Biochemist: The target is hemerythrin from Thermanaerothrix: MFAWSPIYSIGVEQYDEQHKRLFAIAQKLYDAMSAGQGRAVLNEIFDELIEYTRTHFASEEALMVRYAYPDYEAHRLQHEDLTRQVLELRDKYHNGQIALSIPVMNFLKDWLRNHIYESDKRYGQYLNQKGVR

The starting design is an antibody Fv: VH: DVQLQESGPSLVKPSQTLSLTCSVTGDSIRYRSASWIRKFPGNRLEYMGYVRLSGKGIYNPSLKSRISITRDTSKNQYYLDLNSVTTEDTATYYCANRLLEYWGQGTLVTVSA VL: DIVLTQSPATLSVTPGNSVSLSCRASQSIWANLHWYQQKSHESPRLLIKYAAVLESGIPSRFSGSGSGTDFTLSINSVETEDFGMYFCQQDKSDIFTFGGGTKLEIK

Structure prediction before any mutation:
């Protein structure tokens, strides 16, 4: 479901490793759901995904400031929107409005892809031009 | 503005459990995570662990069998329990947000017979 | 464990002079290195995040550089309020580690 592929690389080792970790946490959630694991286990893994996402976004935004990335504000606002989307999903799941299901996992897959393809690939090219790999 | 304040005993006897509270004001901890850190005599800092949004504690392996980090969102508090203390656990104890951007004032705990 | 080694252990400086403090990691931590100041009887204060990003409210005489394993905190024209302890910290791993500290003292 959430297998890493070289097509997701943005050309920057730090962020490729962080993206691999995001995929790994999402795969752990999928595996736990598919194995019929209890709600407490699923809640923990979902919150692990959110917490790492926040750490990952903070790291990207700090280096955008460090290297004066021209599209910093647009990228930061996309991070805010992606964070809002996953927190809303978490709240719906925690209050019983939705269950974890294949459609929810497909949403999370597209959510991760949109972060990488819509924003981070251009950012990775910018960092490469600054000598960061 | 978010503020963190540690509270608990300043003196604990060996073999007892050290229990500290971190009270948070200015924001809810419902969607937040917090860390515990200690500073030994001689200025060495040690990261003890943190509590996730779910309430699960993640601990420094050096402390794993003795430490518990928990929270109560209704009281807006985080907690540290460290059992089977020795004089080597004498330190100033701090709570902080997950990424250590803002810290409490710290509380000195002395472990003495 | 990711070990952070700070040098020197103590640095004596006359106010107005500039200094550099070193932090070395036992393995690459990318730019996940942060610098703190701690004065006597105070909590640590974040100065520099992600090796080089100045925290809001920190004077511009502080700066940081480095990536990978070698990091430097620089203080241009040291002022009397700058004396105290300086620590580096990594957050590449989920369990953070600190350097042993550098004491900055008046010469």
């Amino acid at each position: 479901m959430f297998a890493w592929s070289p097509i997701y690389s943005i050309g920057v080792e730090q962020y490729d490793e962080q993206h691999k970790r995001l995929f790994a946490i999402a795969q752990k959630l999928y595996d736990a759901m598919s194995a019929g694991q209890g709600r407490a286990v699923l809640n923990e893994i979902f919150d692990e995904l959110i917490e790492y996402t926040r750490t990952h976004f903070a790291s990207e935004e700090a280096l955008m400031v460090r290297y004066a990335y021209p599209d910093y504000e647009a990228h930061r606002l996309q991070h805010e929107d992606l964070t809002r989307q996953v927190l809303e999903l978490r709240d719906k799941y925690h209050n019983g409005q939705i269950a974890l299901s294949i459609p929810v996992m497909n949403f999370l897959k597209d959510w991760l892809r949109n972060h990488i393809y819509e924003s981070d690939k251009r950012y990775g090219q910018y960092l490469n031009q600054k000598g960061v790999r | 503005d978010v503020q963190l304040q540690e509270s608990g005993p300043s003196l604990v006897k060996p073999s007892q459990t050290l229990s500290l509270t971190c009270s948070v004001t200015g924001d809810s901890i419902r969607y937040r995570s917090a860390s515990w850190i200690r500073k030994f005599p001689g200025n060495r800092l040690e990261y003890m662990g943190y509590v996730r949004l779910s309430g699960k504690g993640i601990y420094n392996p050096s402390l794993k069998s003795r430490i518990s980090i928990t929270r109560d969102t209704s009281k807006n508090q985080y907690y540290l329990d460290l059992n089977s203390v020795t004089t080597e656990d004498t330190a100033t104890y701090y709570c902080a947000n997950r990424l250590l951007e803002y810290w409490g004032q710290g509380t000195l705990v002395t472990v003495s017979a | 464990d990711i070990v952070l080694t700070q040098s020197p252990a103590t640095l004596s400086v006359t106010p107005g002079n500039s200094v550099s403090l070193s932090c070395r990691a036992s393995q690459s931590i990318w730019a996940n290195l942060h610098w703190y100041q701690q004065k006597s009887h105070e909590s640590p204060r974040l100065l520099i995040k992600y090796a080089a990003v100045l925290e809001s409210g920190i004077p511009s005489r502080f700066s940081g550089s480095g990536s990978g394993t070698d990091f430097t905190l620089s203080i241009n024209s040291v002022e009397t309020e700058d004396f105290g302890m300086y620590f580096c910290q990594q957050d590449k791993s989920d369990i953070f580690t600190f350097g042993g500290g550098t004491k900055l003292e008046i010469k």

How does it sit?

Structural biologist: All structures and effects here come from a prediction model, and real binding may differ. HC and LC mark the binder's heavy and light chain residues, numbered sequentially along each chain; residues without a chain label are the target's.

The Fv lies across a helical face. HC Arg52 forms salt bridges with Glu44, Glu48 and Glu51, while HC Tyr31 hydrogen bonds to Asp91. LC Trp30 rests against Gln14, Glu17 and Gln18, LC Tyr50 covers Ala58, Ser59 and Ala62, and LC Asp94 pairs with Arg21.

Biochemist: What does the substitution HC Arg52 to Lys do?

Structural biologist: It is predicted to impair binding severely. Arginine engages three glutamates, whereas the lysine candidate cannot be placed reliably. The charge is unchanged, so arginine's reach or broad guanidinium group may matter.

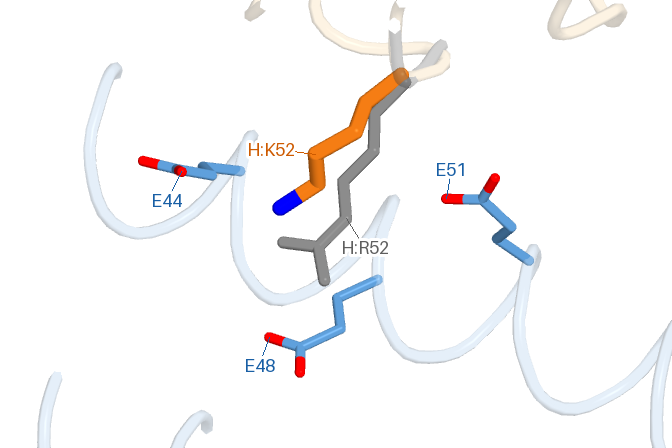
HC Arg52 to Lys, with the old side chain gray, the new one orange, and target Glu44, Glu48 and Glu51 blue. The close-ups each come from a single predicted structure, whose polar contacts are dashed; the description keeps to bonds found in a majority of the models.

Biochemist: And LC Val53 to Glu?

Structural biologist: Expected affinity drops sharply. Valine touches Ala62, and with glutamate no dependable complex emerges. A charge is probably costly against that small nonpolar surface.

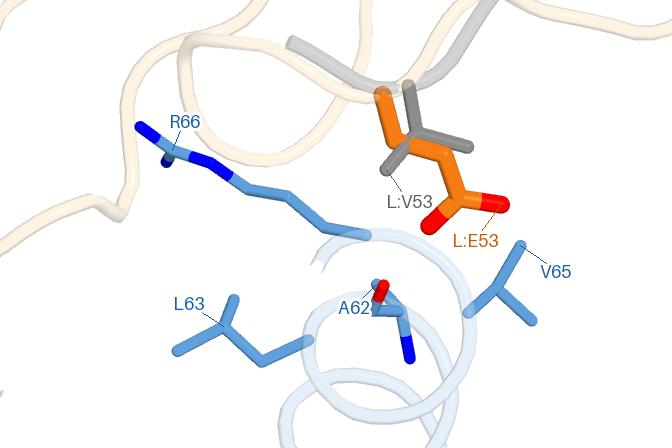
LC Val53 to Glu, with target Ala62, Leu63, Val65 and Arg66.

Biochemist: What about LC Ala31 to Phe?

Structural biologist: That is predicted to improve binding, and it becomes the current lead. Alanine only grazes the target; phenylalanine lies against Leu63, Arg66 and Val132, with a backbone hydrogen bond to Gln14. The added nonpolar contact plausibly outweighs a lost backbone bond from LC Gly66 to Arg66.

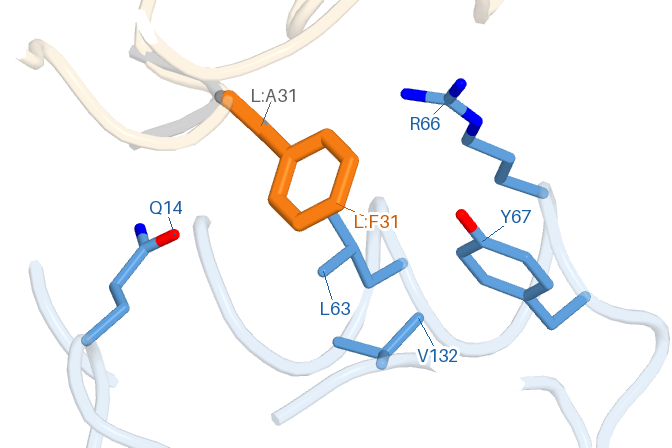
LC Ala31 to Phe, with target Gln14, Leu63, Arg66 and Val132.

Biochemist: How does HC Arg52 to Glu fare?

Structural biologist: It is expected to reduce affinity. The salt bridges vanish and glutamate merely brushes Glu44 and Glu48, though HC Leu53 gains contact with Ile50. Repulsion may contribute, but lysine's larger setback suggests charge alone is not the explanation.

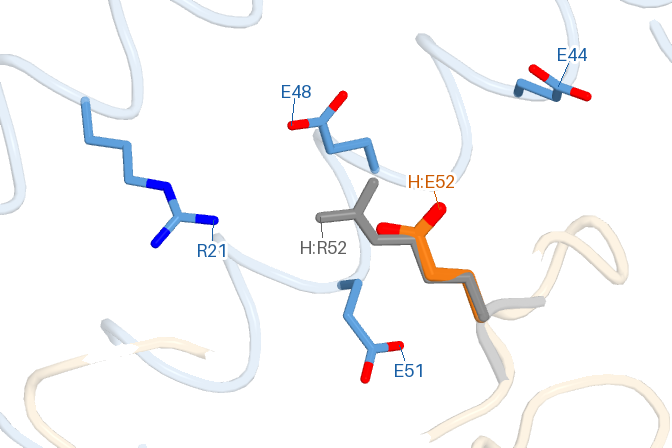
HC Arg52 to Glu, with target Arg21, Glu44, Glu48 and Glu51.

Biochemist: HC Ser33 to Lys?

Structural biologist: Predicted binding suffers badly. Serine hydrogen bonds to Glu51, while lysine leaves the binder's placement uncertain. Despite its complementary charge, it may be too long to fit.

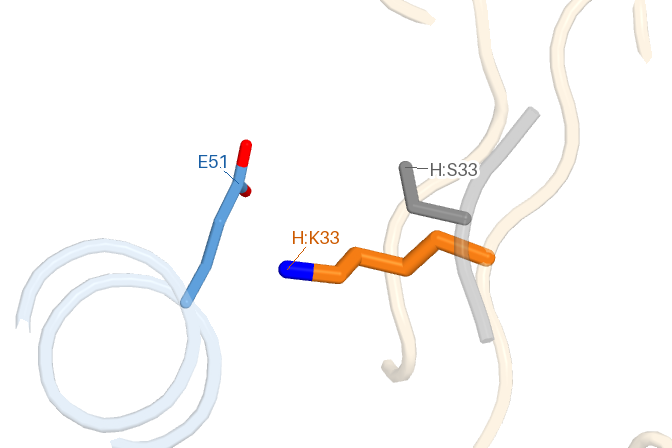
HC Ser33 to Lys, with target Glu51.

Biochemist: What happens with LC Trp30 to Ser?

Structural biologist: This is expected to reduce affinity greatly. Without the indole across Gln14, Glu17 and Gln18, the model finds no convincing arrangement. Serine presumably offers too little surface.

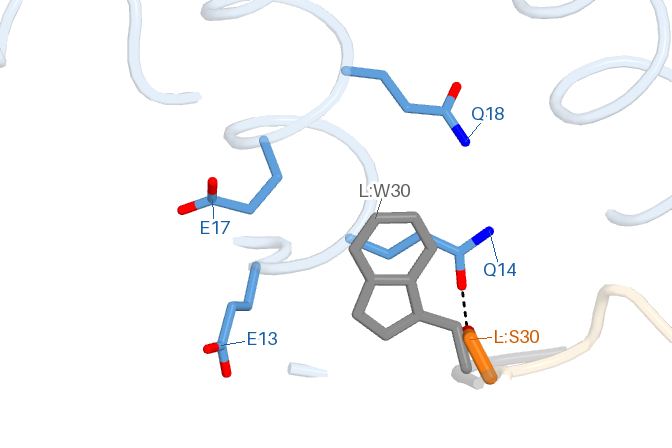
LC Trp30 to Ser, with target Gln14, Glu17 and Gln18.

Biochemist: And HC Leu99 to Arg?

Structural biologist: It is expected to enhance affinity and joins the current lead. Leucine makes no lasting contact, whereas arginine reaches Thr55 and hydrogen bonds to it. Positive charge may also suit this acid-rich face.

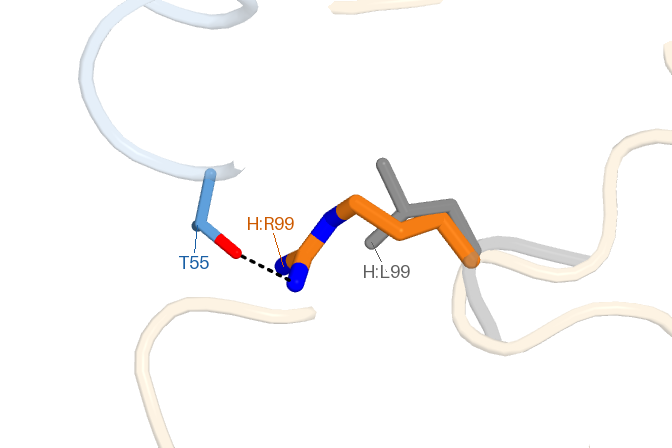
HC Leu99 to Arg, with target Thr55.

Biochemist: What of LC Phe31 to Leu?

Structural biologist: Leucine is predicted to impair binding. It keeps Leu63 but loses Arg66 and Val132, suggesting that the larger ring is needed to span this patch.

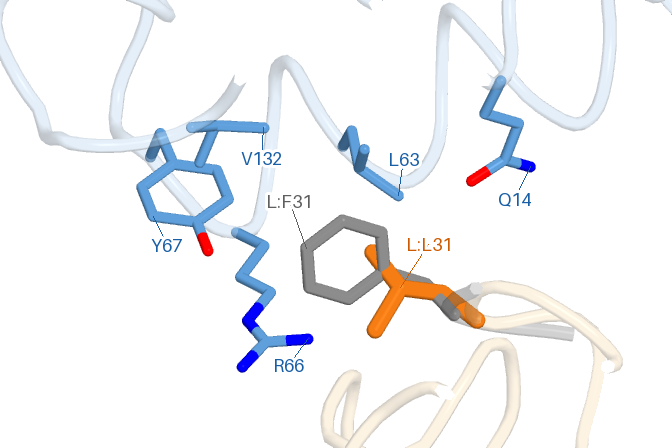
LC Phe31 to Leu, with target Leu63, Arg66 and Val132.

Biochemist: LC Tyr50 to Asn?

Structural biologist: A large loss of affinity is expected. Tyrosine lies over Ser59 and Ala62, but asparagine retains only Ala62. A flat ring probably covers these small helix residues better.

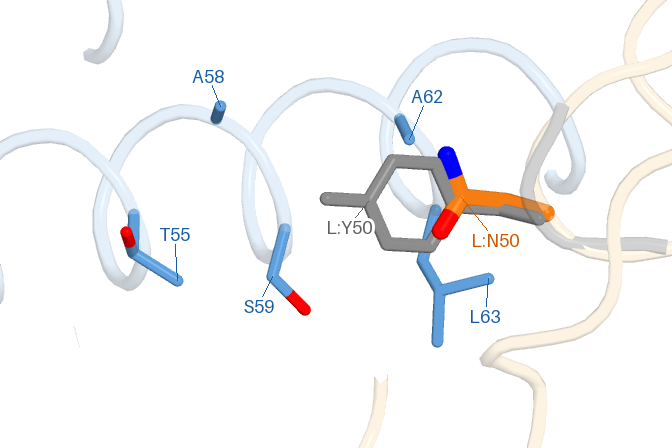
LC Tyr50 to Asn, with target Ala58, Ser59 and Ala62.

Biochemist: How about LC Ala52 to Asp?

Structural biologist: It is predicted to impair binding. Aspartate keeps alanine's contact with Arg66 and adds a salt bridge to it, but HC Arg52 loses its bridge to Glu48 and LC Phe31 leaves Val132. The new pair may come at the expense of the wider fit.

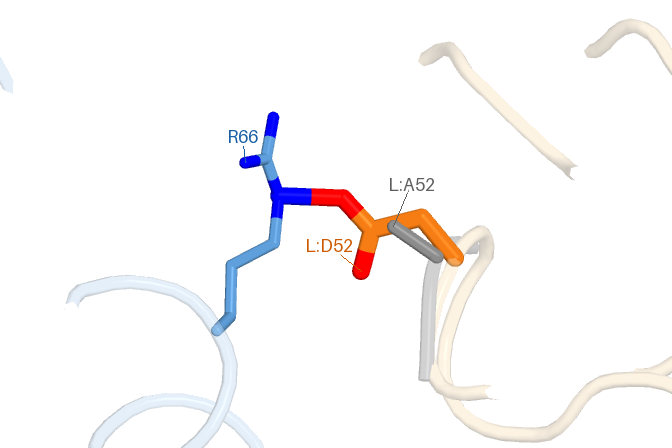
LC Ala52 to Asp, with target Arg66.

Biochemist: And LC Asn32 to Arg?

Structural biologist: Modelled affinity falls steeply. A hydrogen bond to Gln14 gives way to one with the Thr55 backbone, and again the Glu48 bridge and Val132 contact go. The bulkier residue may shift the interface.

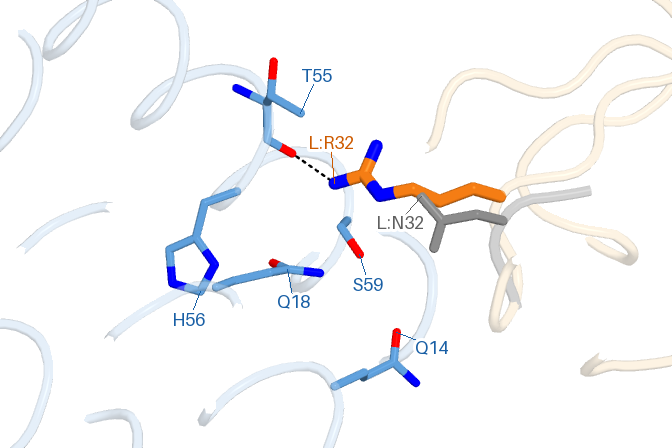
LC Asn32 to Arg, with target Gln14, Gln18 and Thr55.

Biochemist: What does HC Leu53 to Tyr do?

Structural biologist: This substitution is expected to reduce affinity. Tyrosine keeps leucine's contact with Asp47, adds Ile50 and hydrogen bonds to Arg54, yet HC Arg52 loses its Glu48 bridge. With several gains against that loss, the contacts do not clearly explain the result.

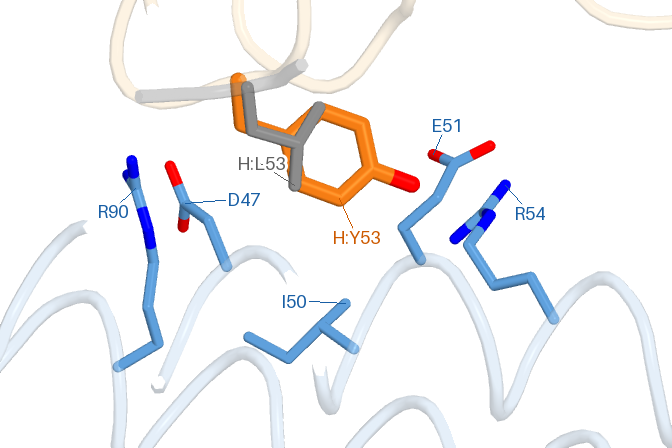
HC Leu53 to Tyr, with target Asp47, Ile50 and Arg54.

Biochemist: LC Trp30 to Tyr?

Structural biologist: Tyrosine is predicted to impair binding. It still lies on Gln14 and Glu17, and even adds hydrogen bonds to Glu13 and Glu17. Taken with serine's larger loss, this suggests ring area matters more here than extra polar bonds.

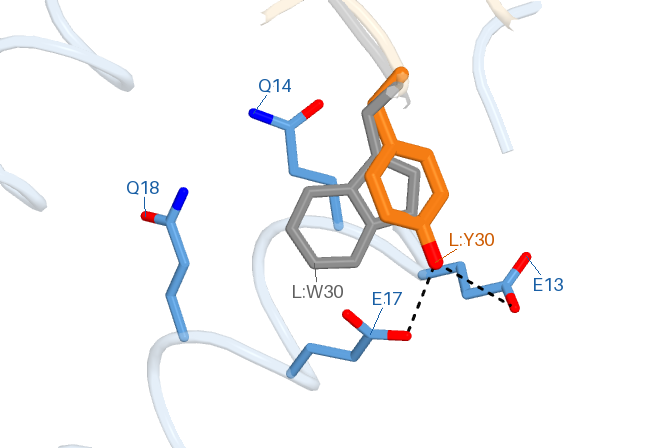
LC Trp30 to Tyr, with target Glu13, Gln14 and Glu17.

Biochemist: What about HC Ser54 to Gly?

Structural biologist: It is predicted to improve binding, making this candidate the current lead. Serine's hydrogen bonds to Glu44 and Asp47 disappear, and glycine just skims Asp47 and Arg90. HC Leu53 now meets Arg90, while Glu51 trades its bonds with HC Tyr50 and HC Arg52 for one with HC Ser33. Glycine may let the loop settle differently, though the contacts alone do not account for the gain.

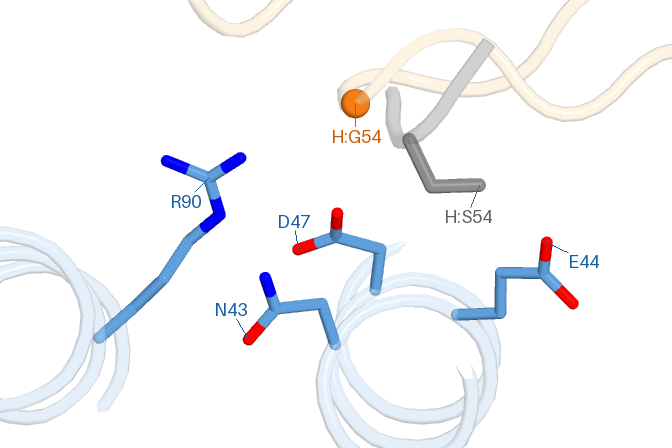
HC Ser54 to Gly, with target Glu44, Asp47 and Arg90.

Biochemist: And HC Arg32 to Leu?

Structural biologist: Predicted binding is essentially unchanged, so arginine stays. Leucine removes a like charge near Arg54 but makes no stable contact itself. The bonds around Glu51 switch back, with no evident net benefit.

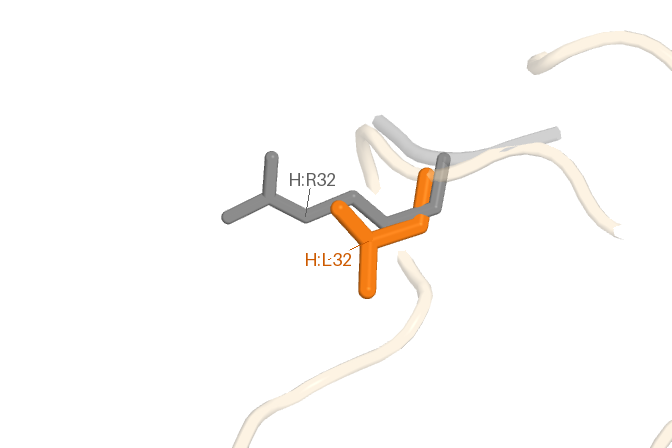
HC Arg32 to Leu, with no target residue near enough to draw.

Biochemist: LC Asn32 to Ser?

Structural biologist: Affinity is expected to stay about level, and the current lead keeps asparagine. Serine loses the hydrogen bond and scarcely reaches Gln14. That bond seems dispensable, which points to bulk or charge as arginine's problem here.

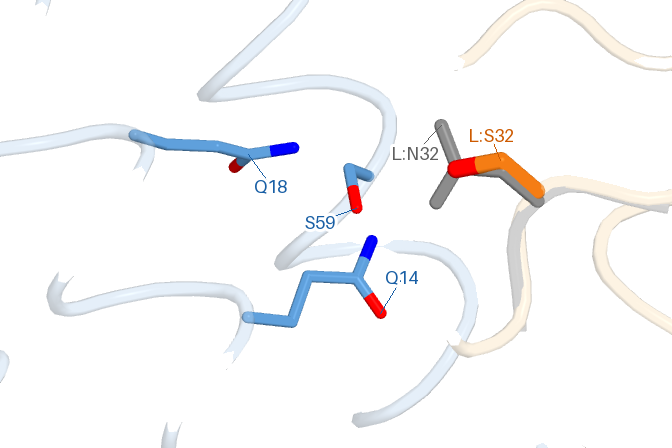
LC Asn32 to Ser, with target Gln14, Gln18 and Ser59.

Biochemist: How does HC Arg99 to Lys fare?

Structural biologist: Little change in binding is predicted, so arginine remains. In the current lead it no longer holds a consistent contact, and lysine only brushes Ala58. The earlier gain may therefore owe more to charge than to the Thr55 bond.

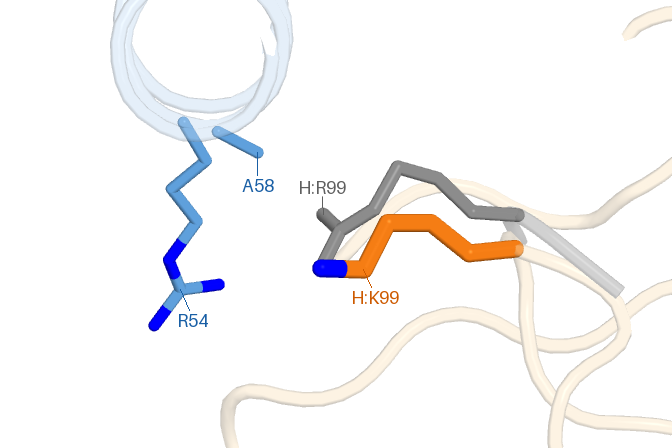
HC Arg99 to Lys, with target Arg54 and Ala58.

Biochemist: Which candidate is best overall?

Structural biologist: The one combining LC Ala31 to Phe, HC Leu99 to Arg and HC Ser54 to Gly. It is predicted to bind far better than the start, with a confidently modelled interface: VH: DVQLQESGPSLVKPSQTLSLTCSVTGDSIRYRSASWIRKFPGNRLEYMGYVRLGGKGIYNPSLKSRISITRDTSKNQYYLDLNSVTTEDTATYYCANRRLEYWGQGTLVTVSA VL: DIVLTQSPATLSVTPGNSVSLSCRASQSIWFNLHWYQQKSHESPRLLIKYAAVLESGIPSRFSGSGSGTDFTLSINSVETEDFGMYFCQQDKSDIFTFGGGTKLEIK

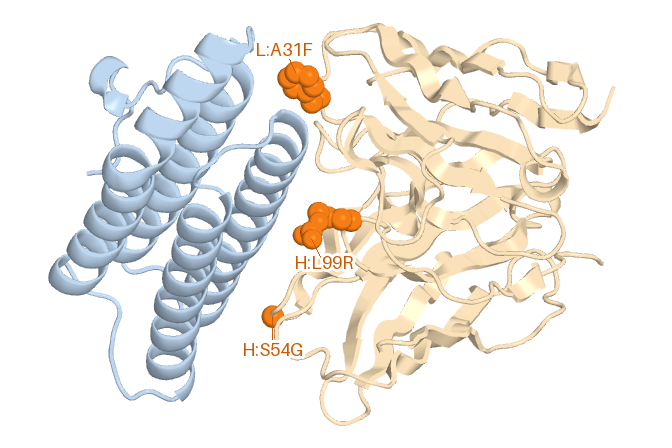
The final complex, with the target pale blue, the binder pale orange, and side chains that differ from the start as orange spheres.

Biochemist: So what does this target want from a binder?

Structural biologist: The predictions favor broad aromatic rings on the light chain: LC Trp30 over Gln14 and Glu17, LC Phe31 against Leu63 and Val132, and LC Tyr50 over Ser59 and Ala62. Beside them, they favor compact, uncharged residues: LC Ala52, LC Val53, and asparagine or serine at LC position 32.

Along the acidic stretch from Glu44 to Glu51, they favor arginine specifically at HC position 52, with small HC Ser33, aliphatic HC Leu53 and flexible HC Gly54. Either arginine or lysine suits HC position 99. HC Tyr31 on Asp91 and LC Asp94 on Arg21 persist, though no substitution tests them.

The predictions argue against shrinking the rings, putting long charged side chains in the compact sites, or assuming that an extra hydrogen bond or salt bridge makes a better interface.